User: What is the target?

Advisor: It is a bacterial spore protein with a YkvP/CgeB glycosyl transferase-like domain, possibly represented here by a single domain. The binder is a 125-residue nanobody.

User: Here is the target sequence: MPAGVLESECYLGTPQERFKKDIIFVGSYGYHPEWNYRPQLIDWLKNTYGDRFQRFAGDCKYGTIRGGALNDLYASAKVVIGDSLCIGFNYPHYISDRLFETTGRGGFIIFPYIVGIGNYFKLGSELITYDYGDFDSLKKLIDFYVNNNEEREKIQIAGHRRTKKDHTYRNRIEKIFSILKEEGAIE

And the starting nanobody: QVQLQESGGGLVQAGGSLRLSCAASGHTLRRSTVGWFRQAPGKEREFVGAIWVLVDITSYADSVKDRFTISRDNAKNTVYLEMNNLKPEDTAVYYCAAREYYSHPYDRPDLYDYWGQGTQVTVSS

Modelled complex:
């Protein structure tokens, strides 16, 4: 069973001037000592975009953004950059709750491609992916979607709607009961 | 009734260059992924490269990386494959293929909805 988002958190926030940014990353600088992609990604973003980029986490000046403020952050920033630890440790089908939390809270995220991710989102229309380590492609995607509001908002809303429809923890629980009912384990 | 037409094939000496074109009618390629594939006699069709036209993102097979370049001309509804430093092993029928949306992986022929009829490229030694 993949992760999801809480239904109560799955709504579009209100834009706030204090959160206005072109590009954001929500998460700590270091995550796992044996997999250093996240520091490389964060450093590359900072070096490439300077003040247009902001990271939000407890290990930086702006701290961790929680609750409805996170929905407002995602409503205020243009592009959220995601990463996934599990590609580096041969867990090719694990999709973290960070993806579904971001799309559910209304963020537009560019996320690394993971085998099987197309089972959860229609790639190109509900979610944008890039290949791990391909910073040239990532730059093209960021620059395009920062500068093309209509194209970005179409995908942002489609991904949010798909998440609200199919990827809440209520959806996960209902699917589990449906399977158990069909197999005769419950009434 | 999407139709794709390749052109620009022919005979060229090793080390030479050719530019193939893939022109579309009945549909705009702007939001498509266009892939190039090739097939030599007695061999399976193999991936050459692809472009996500909207964003101008390209991907290439290792065997042609740094020698081949894919580009687009949205006004002409055309995608190009520029082949440089050609080798005899590049000899094949070259096909372009298209699909409506960007999705991974790029290199699987079964994910492409529309195919051209192919153009022959022959590289002599």
């Amino acid at each position: 069973m993949p992760a999801g988002v809480l239904e109560s958190e799955c709504y579009l926030g209100t834009p706030q001037e204090r959160f206005k940014k072109d590009i954001i990353f929500v998460g700590s600088y270091g995550y796992h000592p044996e997999w250093n992609y996240r520091p490389q990604l964060i450093d590359w973003l900072k070096n490439t975009y300077g003040d247009r980029f902001q990271r939000f986490a407890g290990d930086c000046k702006y701290g961790t953004i929680r609750g409805g403020a996170l929905n407002d952050l995602y409503a205020s920033a243009k592009v959220v950059i995601g990463d996934s630890l599990c590609i580096g440790f041969n867990y090719p089908h694990y999709i973290s709750d960070r993806l579904f939390e971001t799309t559910g809270r209304g963020g537009f995220i560019i996320f690394p491609y993971i085998v099987g991710i197309g089972n959860y989102f229609k790639l190109g229309s509900e979610l944008i992916t890039y290949d791990y380590g391909d910073f040239d492609s990532l730059k093209k995607l960021i620059d395009f979607y920062v500068n093309n509001n209509e194209e970005r908002e179409k995908i942002q809303i489609a991904g949010h709607r798909r998440t609200k429809k199919d990827h809440t923890y209520r959806n996960r629980i209902e699917k589990i009961f449906s399977i158990l009912k069909e197999e005769g384990a419950i009434e | 009734q999407v139709q794709l037409q390749e052109s620009g094939g022919g005979l060229v000496q090793a080390g030479g260059s050719l530019r193939l074109s893939c022109a579309a009618s009945g549909h705009t390629l702007r939001r498509s992924t266009v892939g190039w594939f090739r097939q030599a006699p007695g061999k399976e069709r193999e991936f050459v490269g692809a472009i996500w036209v909207l964003v101008d993102i390209t991907s290439y097979a290792d065997s042609v990386k740094d020698r081949f370049t894919i580009s687009r001309d949205n006004a002409k509804n055309t995608v190009y494959l520029e082949m440089n430093n050609l080798k005899p092993e590049d000899t094949a029928v070259y096909y372009c293929a298209a699909r409506e949306y960007y999705s991974h992986p790029y290199d699987r022929p079964d994910l492409y909805d529309y195919w051209g009829q192919g153009t022959q490229v022959t590289v002599s030694s």

Where do they meet?

Advisor: All structures and outcomes here are computed, and none has been checked by experiment. Numbering runs sequentially along each chain, without an antibody scheme.

The target's site includes helical residues Ser137, Lys140, Leu141, Phe144 and Glu151, a strand from Ile128 to Tyr130, and loop residues such as Tyr113, Lys122 to Ser125, and Asp131. The nanobody's CDR1 starts near Glu151, CDR2 covers Leu141 and Phe144, and CDR3 reaches the strand and loops.

User: The first round swaps the binder's leucine 54 to phenylalanine and serine 103 to threonine. What happens?

Advisor: Predicted binding is weaker. In CDR2, Phe54 rests against the target's Phe144, as leucine does. In CDR3, Thr103 grazes the target's Leu123, where serine has no stable contact. The pose shifts, and the binder's Arg30 loses its salt bridge to Glu151, while its Trp52 trades Ile128 for Phe144. Either swap could be responsible. The starting design remains the baseline.

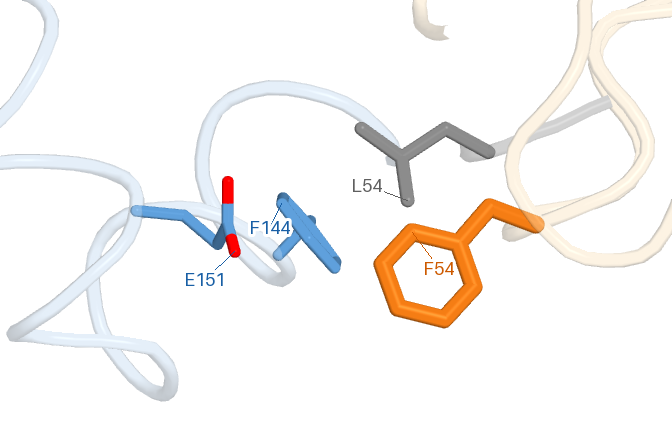
Leucine 54 to phenylalanine near Phe144 and Glu151, with the old side chain gray, the new one orange and target residues blue. In every panel, a dashed line is a polar contact in that particular model; the text follows the consensus of the predictions, so the two can differ.

User: What about arginine 30 to serine with tyrosine 102 to threonine?

Advisor: Predicted affinity is about the same, so neither is kept. Ser30 in CDR1 gives up the salt bridge to the target's Glu151. Thr102 in CDR3 brushes Leu123 and Gly124, as tyrosine does, but misses Thr129. Unless the effects cancel, neither the bridge nor the ring seems to contribute much.

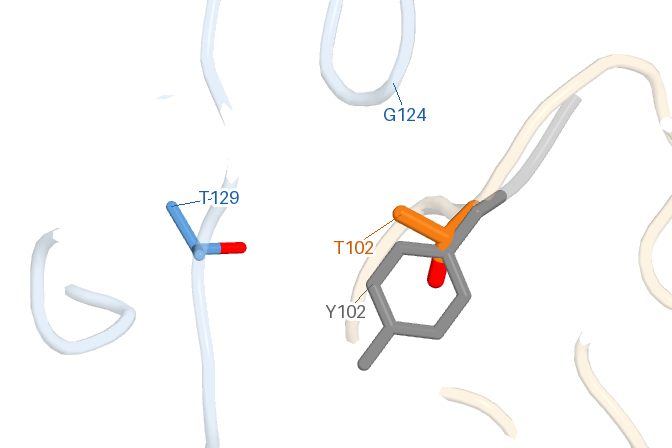
Tyrosine 102 to threonine, with the target's Gly124 and Thr129.

User: And arginine 31 to lysine with tyrosine 102 to glycine?

Advisor: This pair comes out ahead in the prediction and becomes the baseline. Lys31 in CDR1 retains arginine's salt bridge to the target's Glu151, along with its proximity to the like-charged Lys154. Gly102 only skims Gly124, but the binder's neighboring Ser103 now settles against Leu123. Removing the ring may let CDR3 fit more closely, though the swaps' contributions cannot be separated.

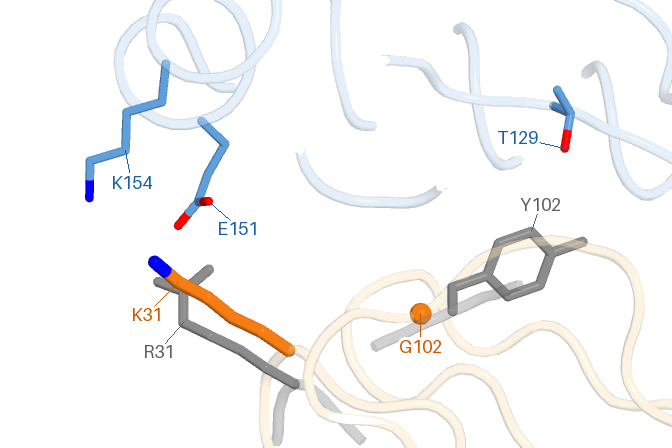
Arginine 31 to lysine and tyrosine 102 to glycine, with the target's Thr129, Glu151 and Lys154.

User: How do histidine 104 to serine and proline 109 to glutamate fare?

Advisor: Predicted affinity is higher, and both CDR3 swaps carry forward. His104 lies against the target's Tyr113, Tyr130 and Asp131. Ser104 keeps the Tyr130 contact and hydrogen-bonds to Asp131 and Thr129, engaging Thr129 through backbone as well as side chain. A small hydroxyl-bearing residue plausibly suits this polar stretch. Position 109 has no lasting target contact either way, although an indirect effect remains possible.

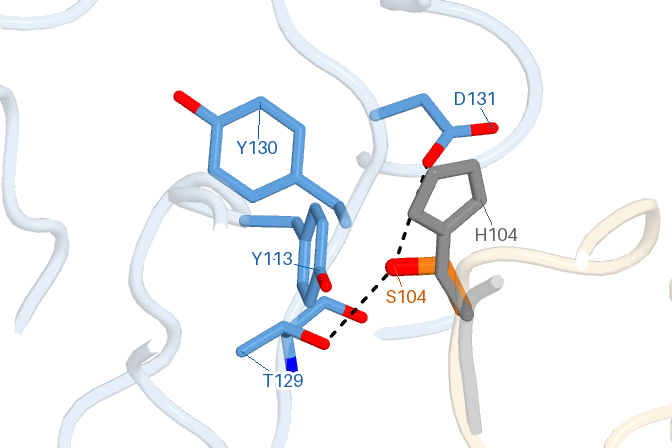
Histidine 104 to serine, with the target's Tyr113, Thr129, Tyr130 and Asp131.

User: What comes of isoleucine 57 to leucine with arginine 108 to glutamine?

Advisor: The calculation strongly disfavors them, and the baseline stays. Ile57 in CDR2 sits against the target's Ser137, Lys140 and Leu141, while Arg108 in CDR3 lightly meets Tyr113 and Val115. The variant cannot be placed reliably, so its contacts are unknown. Leucine's different branching might fit the helix poorly, but losing the arginine could also matter.

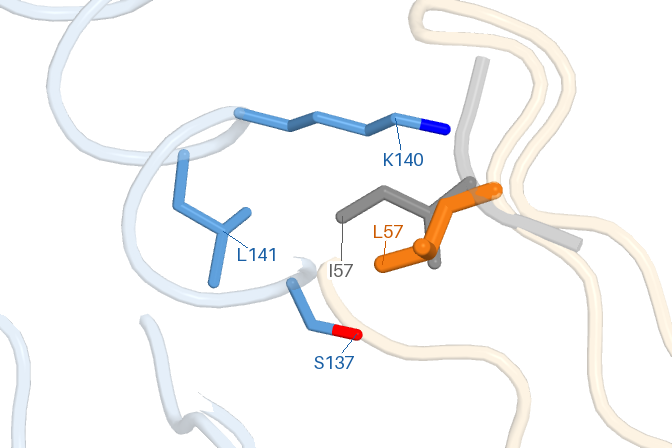
Isoleucine 57 to leucine, with the target's Ser137, Lys140 and Leu141.

User: And arginine 99 to phenylalanine, alone?

Advisor: It falls far behind in the prediction and is dropped. Both side chains at this CDR3 position only graze the target's Leu123. Elsewhere, the binder's Val55 loses Leu141, while its Trp52, Tyr101 and Ser104 gain contacts. These changes do not readily explain so large a drop, though a rigid ring might distort the loop.

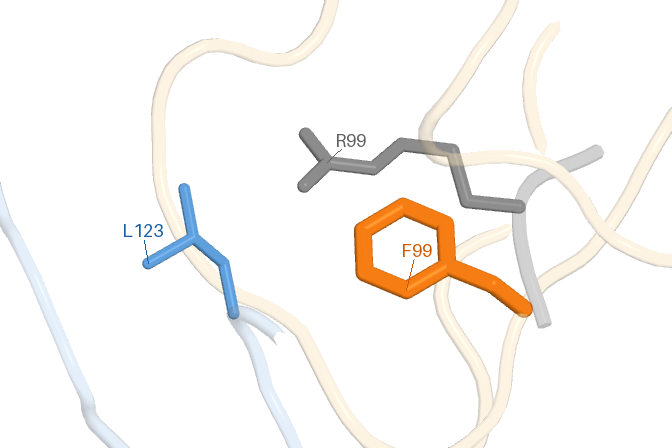
Arginine 99 to phenylalanine, beside the target's Leu123.

User: What does leucine 54 to tyrosine do?

Advisor: By the model, this variant is much less likely to bind, so leucine stays. Leu54 contacts the target's Phe144, whereas the tyrosine variant has no trustworthy placement. Together with the phenylalanine round, this suggests that an aromatic ring is awkward against this helix.

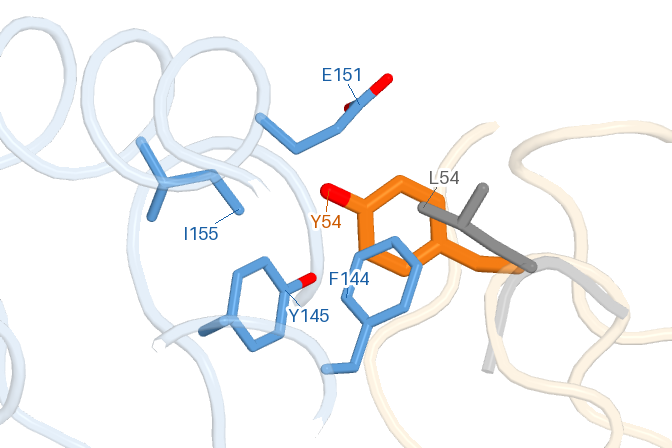
Leucine 54 to tyrosine, laid onto the earlier design's pose, with the target's Phe144, Tyr145, Glu151 and Ile155.

User: This round has tryptophan 52 to methionine and arginine 99 to isoleucine. What is the result?

Advisor: Predicted binding is far weaker, and the baseline holds. Trp52 in CDR2 spans the target's Ile128 and Leu141, but the slimmer methionine reaches only Leu141. Ile99 loses arginine's faint contact with Leu123, and the binder's Ser104 loses some hydrogen bonding to Thr129. Tryptophan's broad ring may be needed to cover both strand and helix, although isoleucine could share the blame.

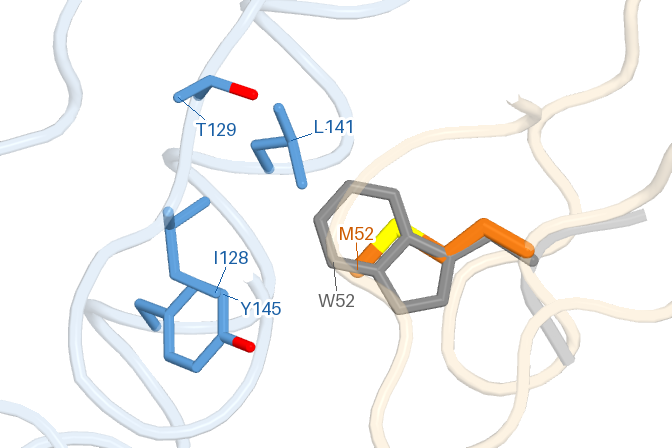
Tryptophan 52 to methionine, with the target's Ile128, Thr129, Leu141 and Tyr145.

User: How about tyrosine 101 to threonine?

Advisor: The calculation shows little difference, and tyrosine is retained. Tyr101 in CDR3 lies along the target's Gly124 and Ser125. Threonine keeps the Gly124 contact and hydrogen-bonds to the backbone of Leu123, which may compensate for the lost ring.

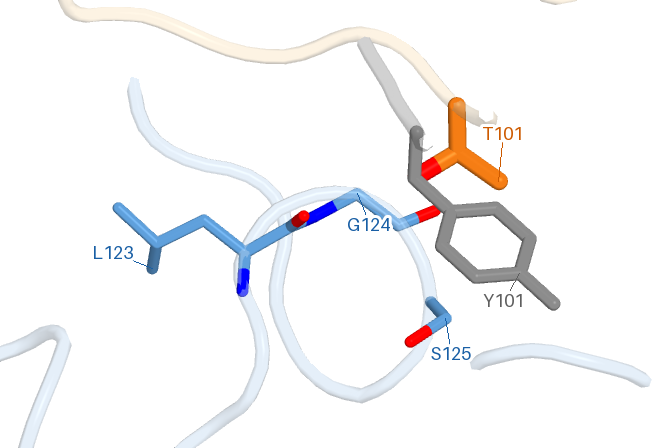
Tyrosine 101 to threonine, with the target's Leu123, Gly124 and Ser125.

User: And tyrosine 101 to glycine with serine 103 to leucine?

Advisor: Predicted affinity is much lower, so both are discarded. Gly101 loses the target's Ser125 and only skims Gly124. In the baseline, Ser103 contacts Leu123 and hydrogen-bonds to Thr129, whereas leucine, lacking a hydroxyl, finds no consistent partner. The binder's Ser104 also loses part of its bonding to Thr129. Together, the swaps appear to loosen CDR3 from the strand.

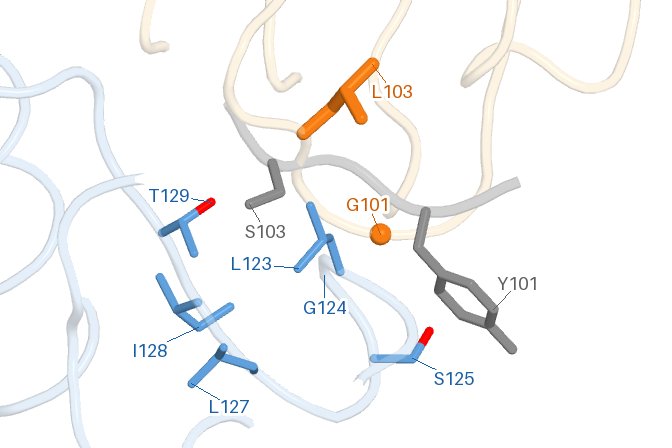
Serine 103 to leucine and tyrosine 101 to glycine, with the target's Leu123, Gly124, Ser125, Leu127, Ile128 and Thr129.

User: What about leucine 54 to phenylalanine with proline 105 to aspartate?

Advisor: The pair is heavily disfavored by the calculation and is not kept. Phe54 adds the target's Glu151 to leucine's Phe144 contact. Pro105 in CDR3 rests against Tyr113, but aspartate lies against the hydrophobic Leu123, a poor partner for a charge. The binder's Ser104 picks up Tyr113 while losing its backbone bond to Thr129, its Tyr130 contact and its bond to Asp131. Proline may brace the loop, though this round does not isolate it.

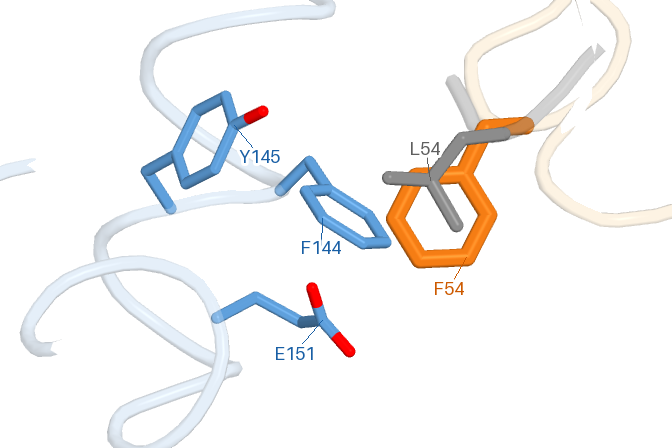
Leucine 54 to phenylalanine, with the target's Phe144, Tyr145 and Glu151.

User: What happens with arginine 99 to glycine?

Advisor: Predicted binding is stronger, and Gly99 joins the baseline. The contacts do not explain it, since the slight touch on the target's Leu123 disappears and the binder's Ser103 loses a hydrogen bond to Thr129. With phenylalanine and isoleucine both in losing designs, one inference is that CDR3 benefits from space or flexibility here.

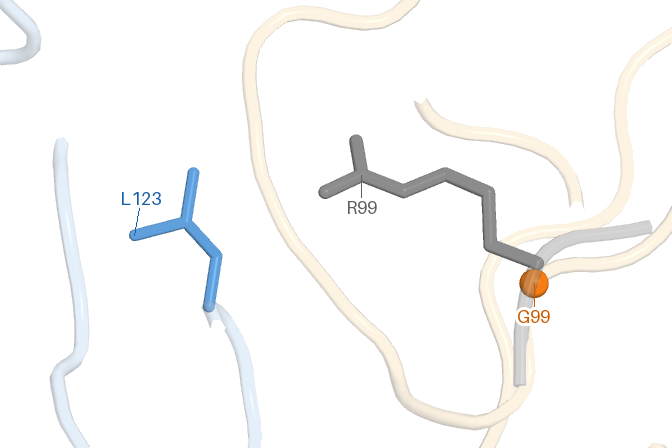
Arginine 99 to glycine, beside the target's Leu123.

User: And glycine 102 to proline with serine 103 to arginine?

Advisor: They come out far behind in the prediction, leaving the baseline unchanged. Pro102 presses on the target's Gly124, which glycine only brushes, and Arg103 contacts Leu123 as serine does. However, the binder's Ser104 loses its backbone bond to Thr129, and its Arg108 no longer rests on Tyr113. Proline's stiffness, arginine's bulk or both may reshape the loop.

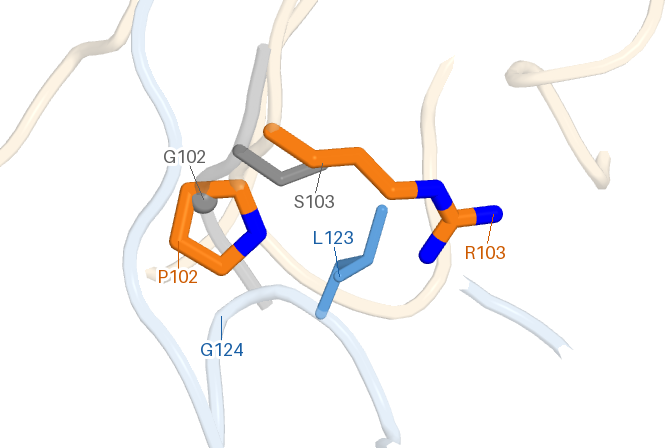
Glycine 102 to proline and serine 103 to arginine, with the target's Leu123 and Gly124.

User: How does leucine 54 to phenylalanine fare by itself?

Advisor: Predicted affinity is far lower, so Leu54 remains. Both residues meet the target's Phe144 and Glu151, and the binder's Val55 even gains Lys140, so the contacts offer no clear cause. Still, this swap alone is enough to cause the drop, and every aromatic tried here points toward a preference for leucine's smaller, nonplanar shape.

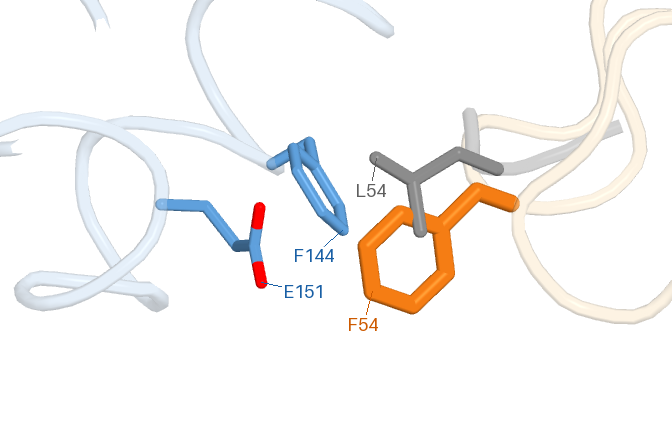
Leucine 54 to phenylalanine, with the target's Phe144 and Glu151.

User: What about tryptophan 52 to leucine with isoleucine 57 to tryptophan?

Advisor: By the model, binding becomes much less likely, and neither swap is adopted. In the baseline, Trp52 covers the target's Ile128 and Leu141, and Ile57 meets Ser137, Lys140 and Leu141. No dependable pose emerges for the variant. Leucine may leave a gap while tryptophan crowds the helix, so hydrophobicity alone seems insufficient.

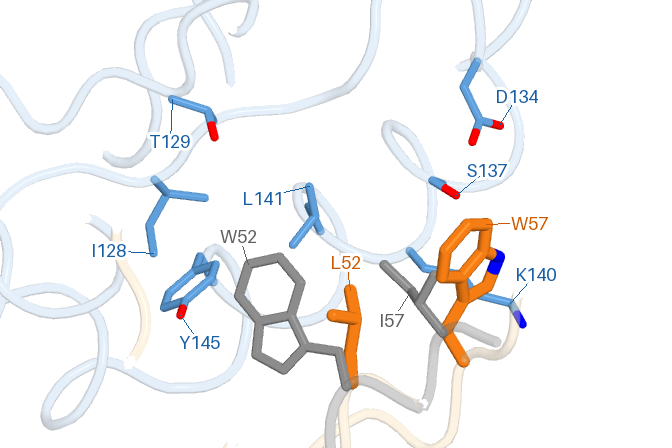
Isoleucine 57 to tryptophan and tryptophan 52 to leucine, laid onto the earlier design's pose, with the target's Ile128, Thr129, Asp134, Ser137, Lys140, Leu141 and Tyr145.

User: Which design is best overall?

Advisor: It is the baseline carrying Lys31, Gly99, Gly102, Ser104 and Glu109. Its interface is confidently modelled, and its predicted binding is far stronger than the starting design's.

Its sequence is: QVQLQESGGGLVQAGGSLRLSCAASGHTLRKSTVGWFRQAPGKEREFVGAIWVLVDITSYADSVKDRFTISRDNAKNTVYLEMNNLKPEDTAVYYCAAGEYGSSPYDREDLYDYWGQGTQVTVSS

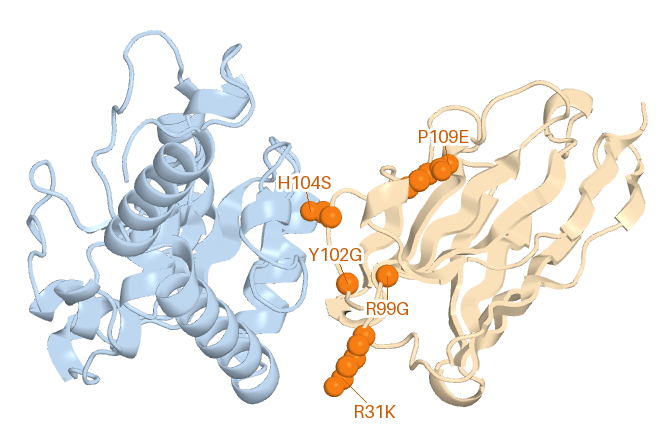
The whole final complex, with the target pale blue, the binder pale orange and side chains that differ from the start as orange spheres.

User: So what does this target want from a binder?

Advisor: The predictions favor a closely fitted hydrophobic CDR2 over the target's Ile128, Leu141 and Phe144. That means the binder's broad Trp52 with aliphatic Leu54, Val55 and Ile57, while Asp56 makes a backbone hydrogen bond to the target's Lys140.

In CDR3, they favor small residues: glycine at 99 and 102, serine at 103, and Ser104 hydrogen-bonding to the target's Thr129 and Asp131. The binder's Pro105 and Arg108 rest against the target's Tyr113. Position 101 accepts tyrosine or threonine, and the CDR1 salt bridges are absent from the final interface.

The clearest things to avoid are aromatics at 54 and phenylalanine at 99. The predictions also lean against shrinking 52, reshaping 57, enlarging 103, placing proline at 102 or putting aspartate at 105, though that evidence comes only from paired swaps.